# Substitutions in a nanobody against a Cellulomonas thioredoxin family protein

The target was a thioredoxin family protein from Cellulomonas.

Target sequence: MLEIPGATTGAPIPRVTVVRSPACHLCDSALQTLGRLREVVALDVEVLEIGSEQGARLVAEHRPPMSPLVLLDDAFVSSGKLRVGHLIDLLRERGSDVHLAAVR

Starting nanobody, numbered sequentially along the chain: QVQLVESGGGLVQPGGSLRLSCAASGFDIDDYFMTWVRQAPGKGPEWIAVILADIVIYRTDSTKGRFTISRDNAKNTLYLQMTSLKPEDTALYYCAKREGLYSGEDYRGPGTQVTVSS

Computed backbone of the complex, before any changes:
């Protein structure tokens, strides 16, 4: 039996935005790691290309030194190597409980 | 390149405590499901606990309240804190890295022996 801590609320599912570059190994790694996290945490993952209008606007706004740029909703999470522990901390700090996908 | 090395096992009296360590190299432990597994002689493997980063996903009922899985990302090391040890906890304990929660093990360590005996 899996034990997943936390209480749930009616809060919207958090959105993680990944702005990626072509031929980017760290981008691939971040997306794979987010895929694993989604097995146990309810997340909406949006992927944008750096050359797209929205991707370019986010890069201009946040000025990340490396790809990928990762946001939680509108807040900066990381640039380059995704730090999943930091993302989890930010999810907890939102004031809504993290919705964990329970596996029974 | 990928290595997992367990340590901290040994002989301990019933009621005692041990802290097992799993030092990882070649990958970031926060990126993967990490598992502690034990195998007693003549028995199949038993999942003890599963973690992703600092989220504890699974703990087996037989050790619930006595064993705690954790990790230190700065040291790239997974831990199993064991308390109130019983003779039935005697087993080879190993850690494993998993690509997905229900996929097969990607890598496992050689294990560390825990023996609980008077």
């Amino acid at each position: 039996m899996l034990e997943i801590p936390g209480a749930t609320t009616g809060a919207p599912i958090p959105r993680v935005t990944v702005v990626r570059s072509p031929a980017c190994h760290l981008c691939d790694s971040a997306l794979q790691t987010l895929g694993r996290l989604r097995e146990v945490v309810a997340l909406d993952v949006e992927v944008l290309e750096i050359g797209s209008e929205q991707g370019a606007r986010l890069v201009a706004e946040h000025r990340p030194p490396m790809s990928p740029l990762v946001l939680l909703d509108d807040a900066f999470v990381s640039s380059g190597k995704l730090r999943v522990g930091h993302l989890i901390d930010l999810l907890r700090e939102r004031g809504s409980d993290v919705h964990l996908a329970a596996v029974r | 390149q990928v290595q997992l090395v367990e340590s901290g096992g040994g002989l301990v009296q019933p009621g005692g405590s041990l802290r097992l360590s799993c030092a990882a190299s070649g990958f970031d432990i926060d990126d993967y499901f990490m598992t502690w597994v034990r195998q007693a002689p003549g028995k199949g493997p038993e999942w003890i606990a599963v973690i992703l980063a600092d989220i504890v996903i699974y703990r087996t009922d037989s050790t619930k309240g006595r064993f705690t899985i954790s990790r230190d990302n700065a040291k790239n090391t997974l831990y199993l804190q064991m308390t109130s040890l019983k003779p039935e906890d005697t087993a080879l304990y190993y850690c494993a890295k998993r690509e997905g929660l229900y996929s097969g093990e990607d890598y496992r360590g050689p294990g560390t022996q825990v023996t609980v005996s008077s």

Every structure and effect described here came from computational prediction, and none was measured.

## R59S

The substitution R59S left predicted binding essentially unchanged. Neither arginine nor serine at this CDR2 position kept a lasting contact with the target, which probably explains why the long, charged side chain was dispensable. The starting nanobody remained the template, the best design so far and the basis for the next mutant.

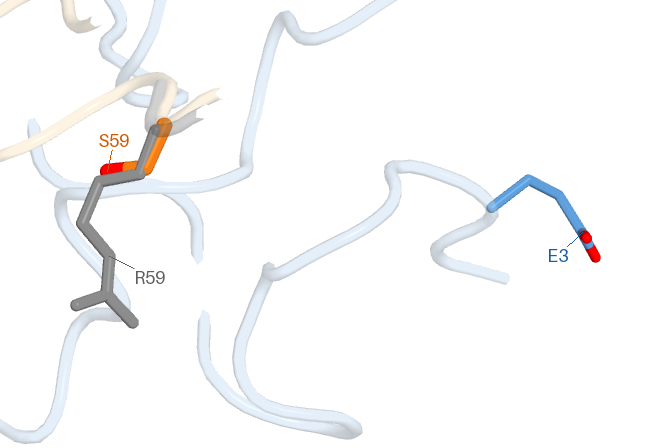
R59S is shown with target E3, with the old side chain in gray, the new one in orange and the target in blue. In every panel, a dashed line is a polar contact in that particular model; a bond that most other predictions lack is treated as absent in the text.

## D31Y

Predicted binding was weaker with D31Y, in CDR1, and the mutant was set aside. The aspartate had rested against target T33, made a backbone hydrogen bond to target R36 and formed a salt bridge with target K81. Tyrosine reached the same partners but, being uncharged, could only lie against the lysine. The pose shifted, bringing binder W47 onto target V103 and ending the packing of binder D28 against target K81. The negative charge may therefore have helped to position the loop.

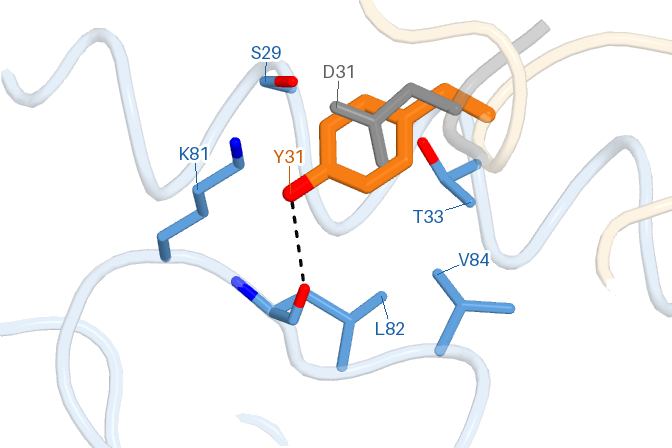
D31Y is shown with target S29, T33, K81, L82 and V84.

## D54S

D54S strengthened predicted binding, and this mutant became the template. The CDR2 aspartate had formed a salt bridge with target R92 while sitting close to the like charge of target D89. Serine held the same arginine through hydrogen bonding, including a backbone bond. Relief of the repulsion plausibly outweighed the loss of both the salt bridge and the packing between binder D28 and target K81.

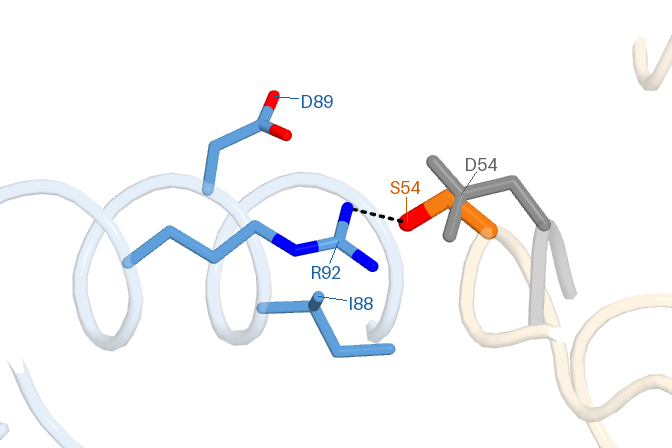
D54S is shown beside target I88, D89 and R92.

## Y102R

Y102R made no appreciable difference to predicted binding and was not retained. This CDR3 tyrosine had only grazed target E3, E39, A101 and A102, and arginine found no stable partner despite the nearby glutamates. Placing an opposite charge in the vicinity was not enough to create a salt bridge.

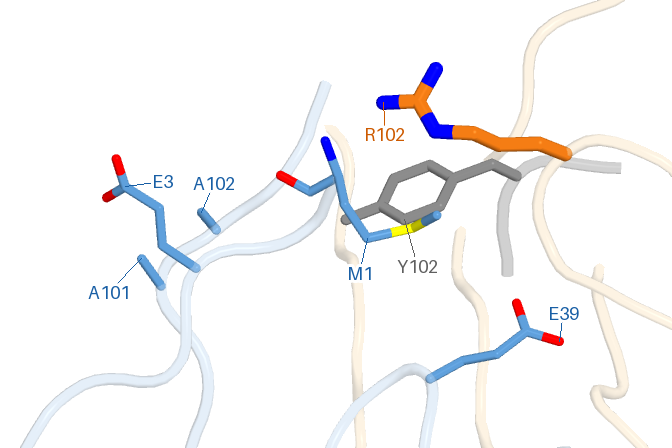
Y102R appears with target M1, E3, E39, A101 and A102.

## L52K

With L52K, predicted binding became much weaker, so the template kept its leucine. That CDR2 side chain had made a hydrophobic contact with target L37. The mutant could not be placed reliably on the target, leaving its contacts unknown, but the cost of burying a charge against a nonpolar surface is a likely cause.

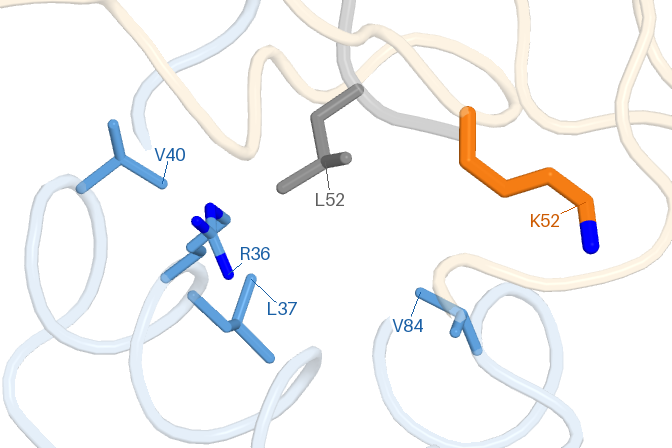
L52K is drawn with target R36, L37, V40 and V84.

## I57V

I57V gave stronger predicted binding and joined D54S in the template. Both isoleucine and valine at this CDR2 position lay against target V40, so the contacts do not explain the gain. Valine retains the branched, nonpolar shape with one carbon fewer and may simply have fitted more comfortably.

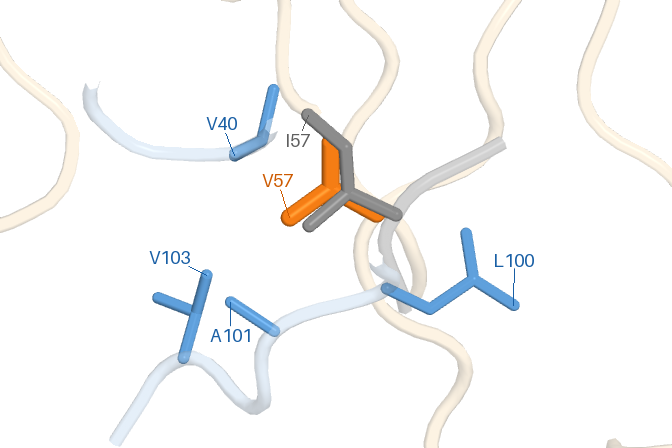
I57V is shown with target V40, L100, A101 and V103.

## L52I

The L52I mutant was predicted to bind about as well as the template and was not carried forward. Leucine had contacted target L37, whereas isoleucine leaned on the adjacent R36. The position appeared to tolerate different branching when size and nonpolar character were preserved.

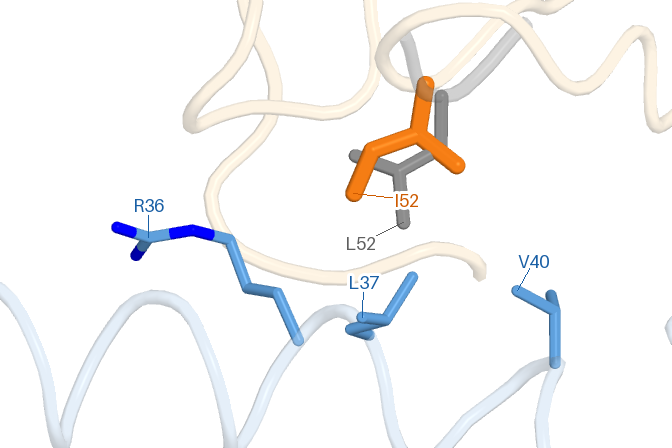
L52I appears beside target R36, L37 and V40.

## V56I

After V56I, predicted binding stayed much the same, and the template was unchanged. The CDR2 valine had no persistent target partner, and the longer isoleucine merely brushed target L100. So marginal a contact presumably buried too little surface to matter.

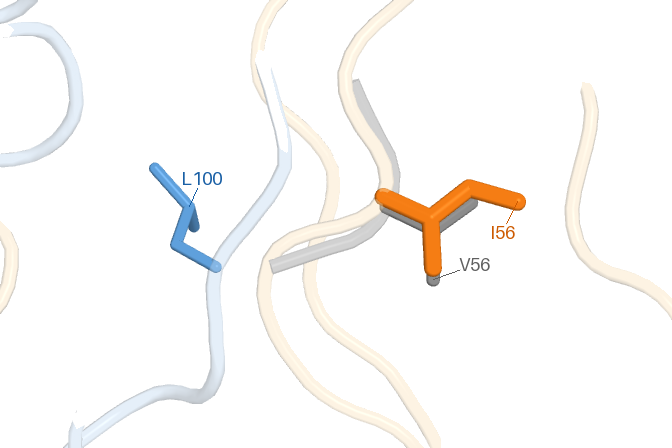
V56I is drawn with target L100.

## A53G

A53G weakened predicted binding sharply and was discarded. The CDR2 alanine had lightly touched target V84, G85 and I88, of which glycine reached only I88. Binder D30 gained a hydrogen bond to the backbone of target G85, but binder D31 no longer rested on target T33, and binder E99 lost its backbone hydrogen bond to target R36. Removing the methyl group may have loosened the loop or altered its seating, with effects well beyond the residue itself.

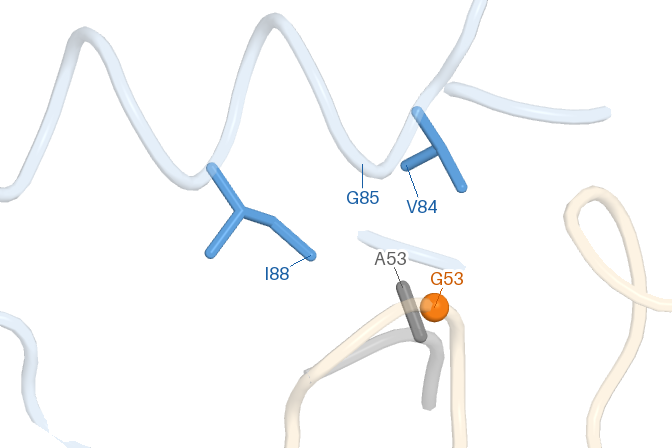
A53G is shown with target V84, G85 and I88.

## I55F

I55F led to weaker predicted binding and was not adopted. Isoleucine at this CDR2 position had sat against target I88, and phenylalanine extended that contact to target V40, V41 and V98. The contacts alone do not account for the decline, although a rigid ring may have suited this hydrophobic patch less well than an aliphatic chain.

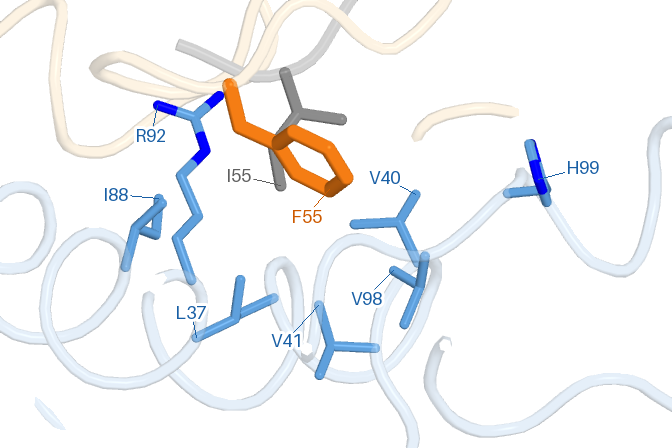
I55F appears among target L37, V40, V41, I88, R92, V98 and H99.

## D30Y

The D30Y mutant was predicted to bind far more weakly and was dropped. In CDR1, the aspartate had only skimmed target V84, while tyrosine settled against target V84 and G85. At the same time, binder D31 lost its packing against target T33, and binder E99 its backbone hydrogen bond to target R36. The same losses had accompanied A53G, suggesting that the bulky ring gained local contact at the expense of more valuable interactions.

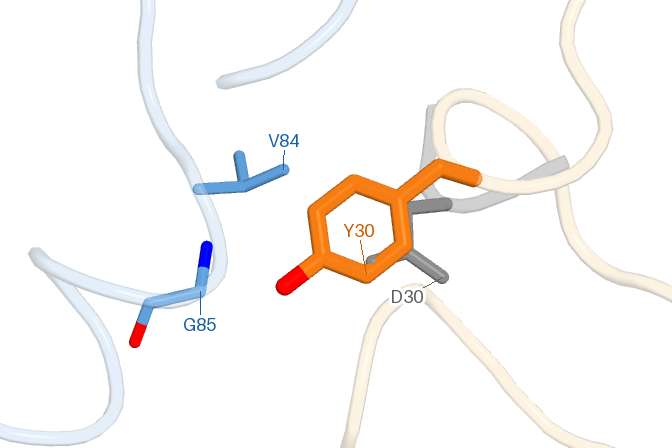
D30Y is drawn beside target V84 and G85.

## I55L

I55L had little effect on predicted binding, and isoleucine stayed in the template. Leucine exchanged the contact with target I88 for one with target V98, while binder D31 ceased to pack against target T33. One aliphatic contact apparently stood in for another, and losing that T33 packing did not always carry a penalty.

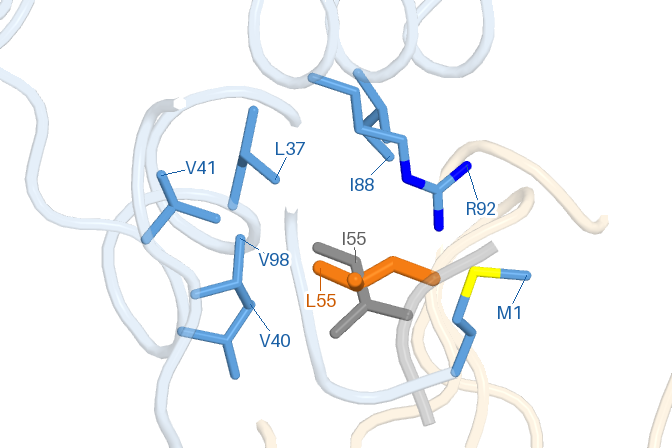
I55L is shown with target residues including L37, V40, V41, I88 and V98.

## S54W

S54W made predicted binding much weaker, and serine was retained. Tryptophan lay across target G85, I88 and D89 but gave up the hydrogen bonding to target R92. Taken with D54S, this suggested that the site favored a small, neutral, polar residue able to engage the arginine.

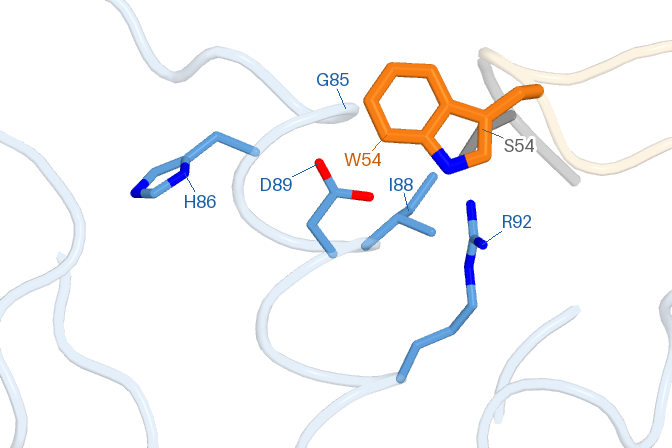
S54W appears with target G85, H86, I88, D89 and R92.

## L52F

With L52F, predicted binding grew stronger, and the substitution entered the template alongside D54S+I57V. Where leucine had contacted target L37, phenylalanine spanned target R36, L37 and V84, and binder D31 gained a hydrogen bond to target T33. The ring probably filled this largely nonpolar site more completely than leucine or isoleucine, without the charge that lysine had brought.

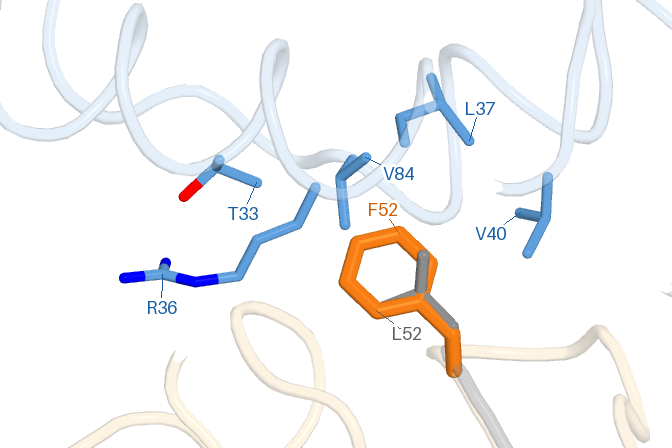
L52F is drawn among target T33, R36, L37, V40 and V84.

## Y32E

Y32E greatly weakened predicted binding and was not kept. The CDR1 tyrosine had lain against target R36, and glutamate replaced this packing with a salt bridge. The neighboring binder D31 lost both its hydrogen bond and its packing with target T33. Charge pairing seemed a poor replacement for the ring, perhaps because another carboxylate unsettled an already acidic loop.

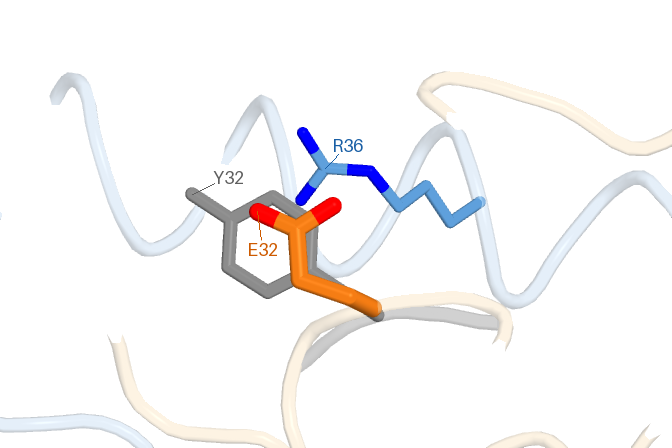
Y32E is shown beside target R36.

## D30I

D30I left predicted binding at about the level of the template, which kept its aspartate. Isoleucine turned a glancing contact with target V84 into closer packing, without the losses elsewhere seen with tyrosine. The position seemed to accept a moderately sized hydrophobic residue but to gain nothing from it.

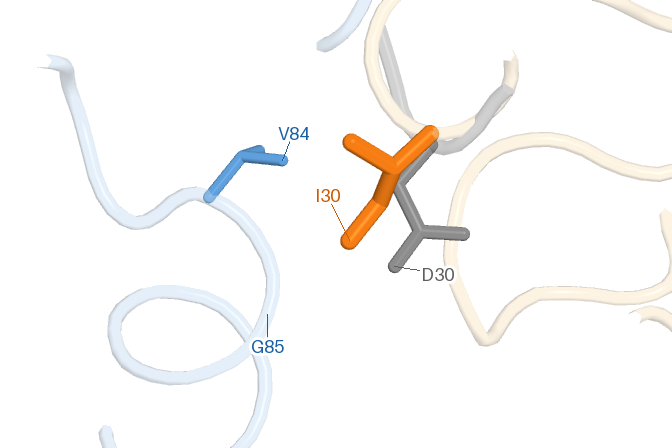
D30I appears with target V84 and G85.

## Y32T

For Y32T, predicted binding was weaker, and the template stood. Threonine scarcely reached target R36, against which tyrosine had packed. The short side chain probably could not replace the broad face that an aromatic ring offers to an arginine.

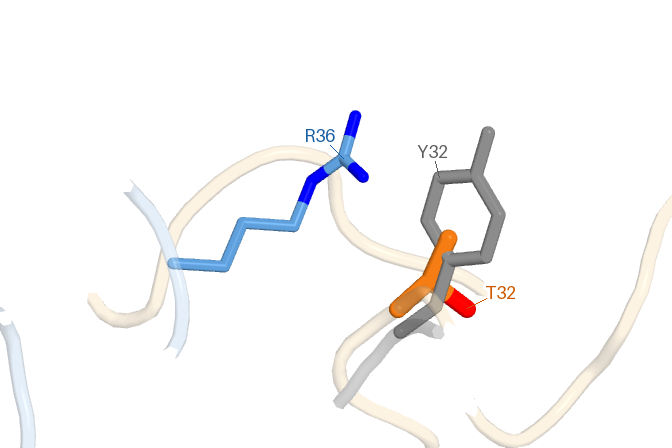
Y32T is drawn with target R36.

## V57W

V57W produced far weaker predicted binding and was rejected. Tryptophan kept the contact with target V40 and added target L100, while binder W47 gained a hydrogen bond to the backbone of target V103. However, binder D31 lost its hydrogen bond and packing with target T33. Since valine had also outperformed isoleucine, bulk here may have hindered the seating of the rest of the nanobody.

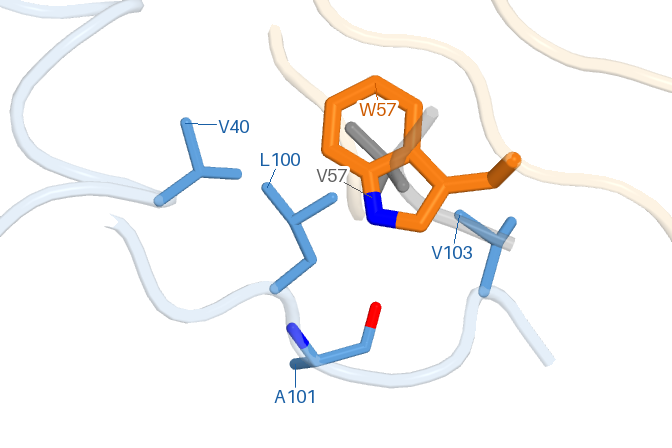
V57W is shown with target V40, L100, A101 and V103.

## Y32R

Y32R weakened predicted binding, so tyrosine remained. The new arginine still packed against target R36 but brought a like charge close to it. Repulsion probably contributed, although the loss of the aromatic ring was common to all the substitutions at this position.

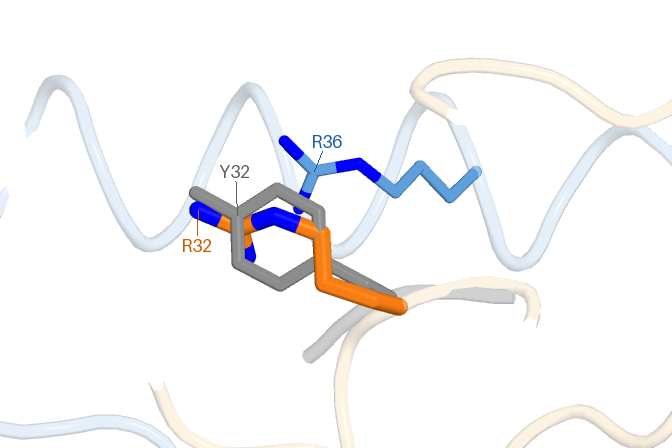
Y32R appears beside target R36.

## The design carrying L52F+D54S+I57V

The best design overall carried L52F+D54S+I57V, all in CDR2. Its predicted binding was much stronger than that of the starting nanobody, and its interface was modelled with confidence.

Final sequence: QVQLVESGGGLVQPGGSLRLSCAASGFDIDDYFMTWVRQAPGKGPEWIAVIFASIVVYRTDSTKGRFTISRDNAKNTLYLQMTSLKPEDTALYYCAKREGLYSGEDYRGPGTQVTVSS

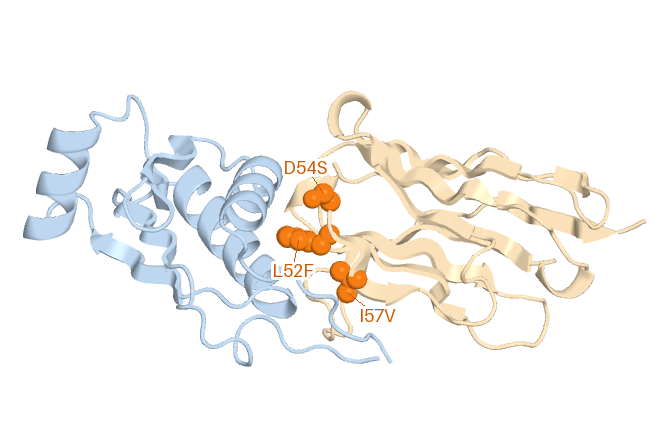
The whole final complex is shown with the target in pale blue, the binder in pale orange and the side chains that differ from the start as orange spheres.

In this model, target R36 was engaged by every CDR. Binder Y32, F33 and F52 packed against it, binder D31 and E99 made backbone hydrogen bonds to it, and E99 added a salt bridge. Binder D28 and D31 paired with target K81, binder F33 also covered target E39 and V40, and binder L101 made a backbone hydrogen bond to target E39. Binder Y102 bonded to the backbone of target A102 and rested on target R104, although replacing it in an earlier template had made little difference. Binder D28, F33, E99 and L101 were never substituted, so their roles were inferred from contacts alone.

In the binder's CDR1, the predictions favored aspartate at 31, facing target T33 and K81, and tyrosine at 32, against target R36. In CDR2, they favored a nonpolar aromatic ring at 52, alanine over glycine at 53, a small neutral hydrogen-bonding residue at 54 for target R92, an aliphatic chain at 55 for target I88 or V98, and a compact valine at 57 for target V40. They disfavored lysine at binder position 52, either charge at 32, an acid near target D89, and aromatic bulk at binder positions 30, 31, 54, 55 and 57. Added packing was seldom enough to strengthen predicted binding, and the ring that did help preserved the existing contacts around target T33 and R36.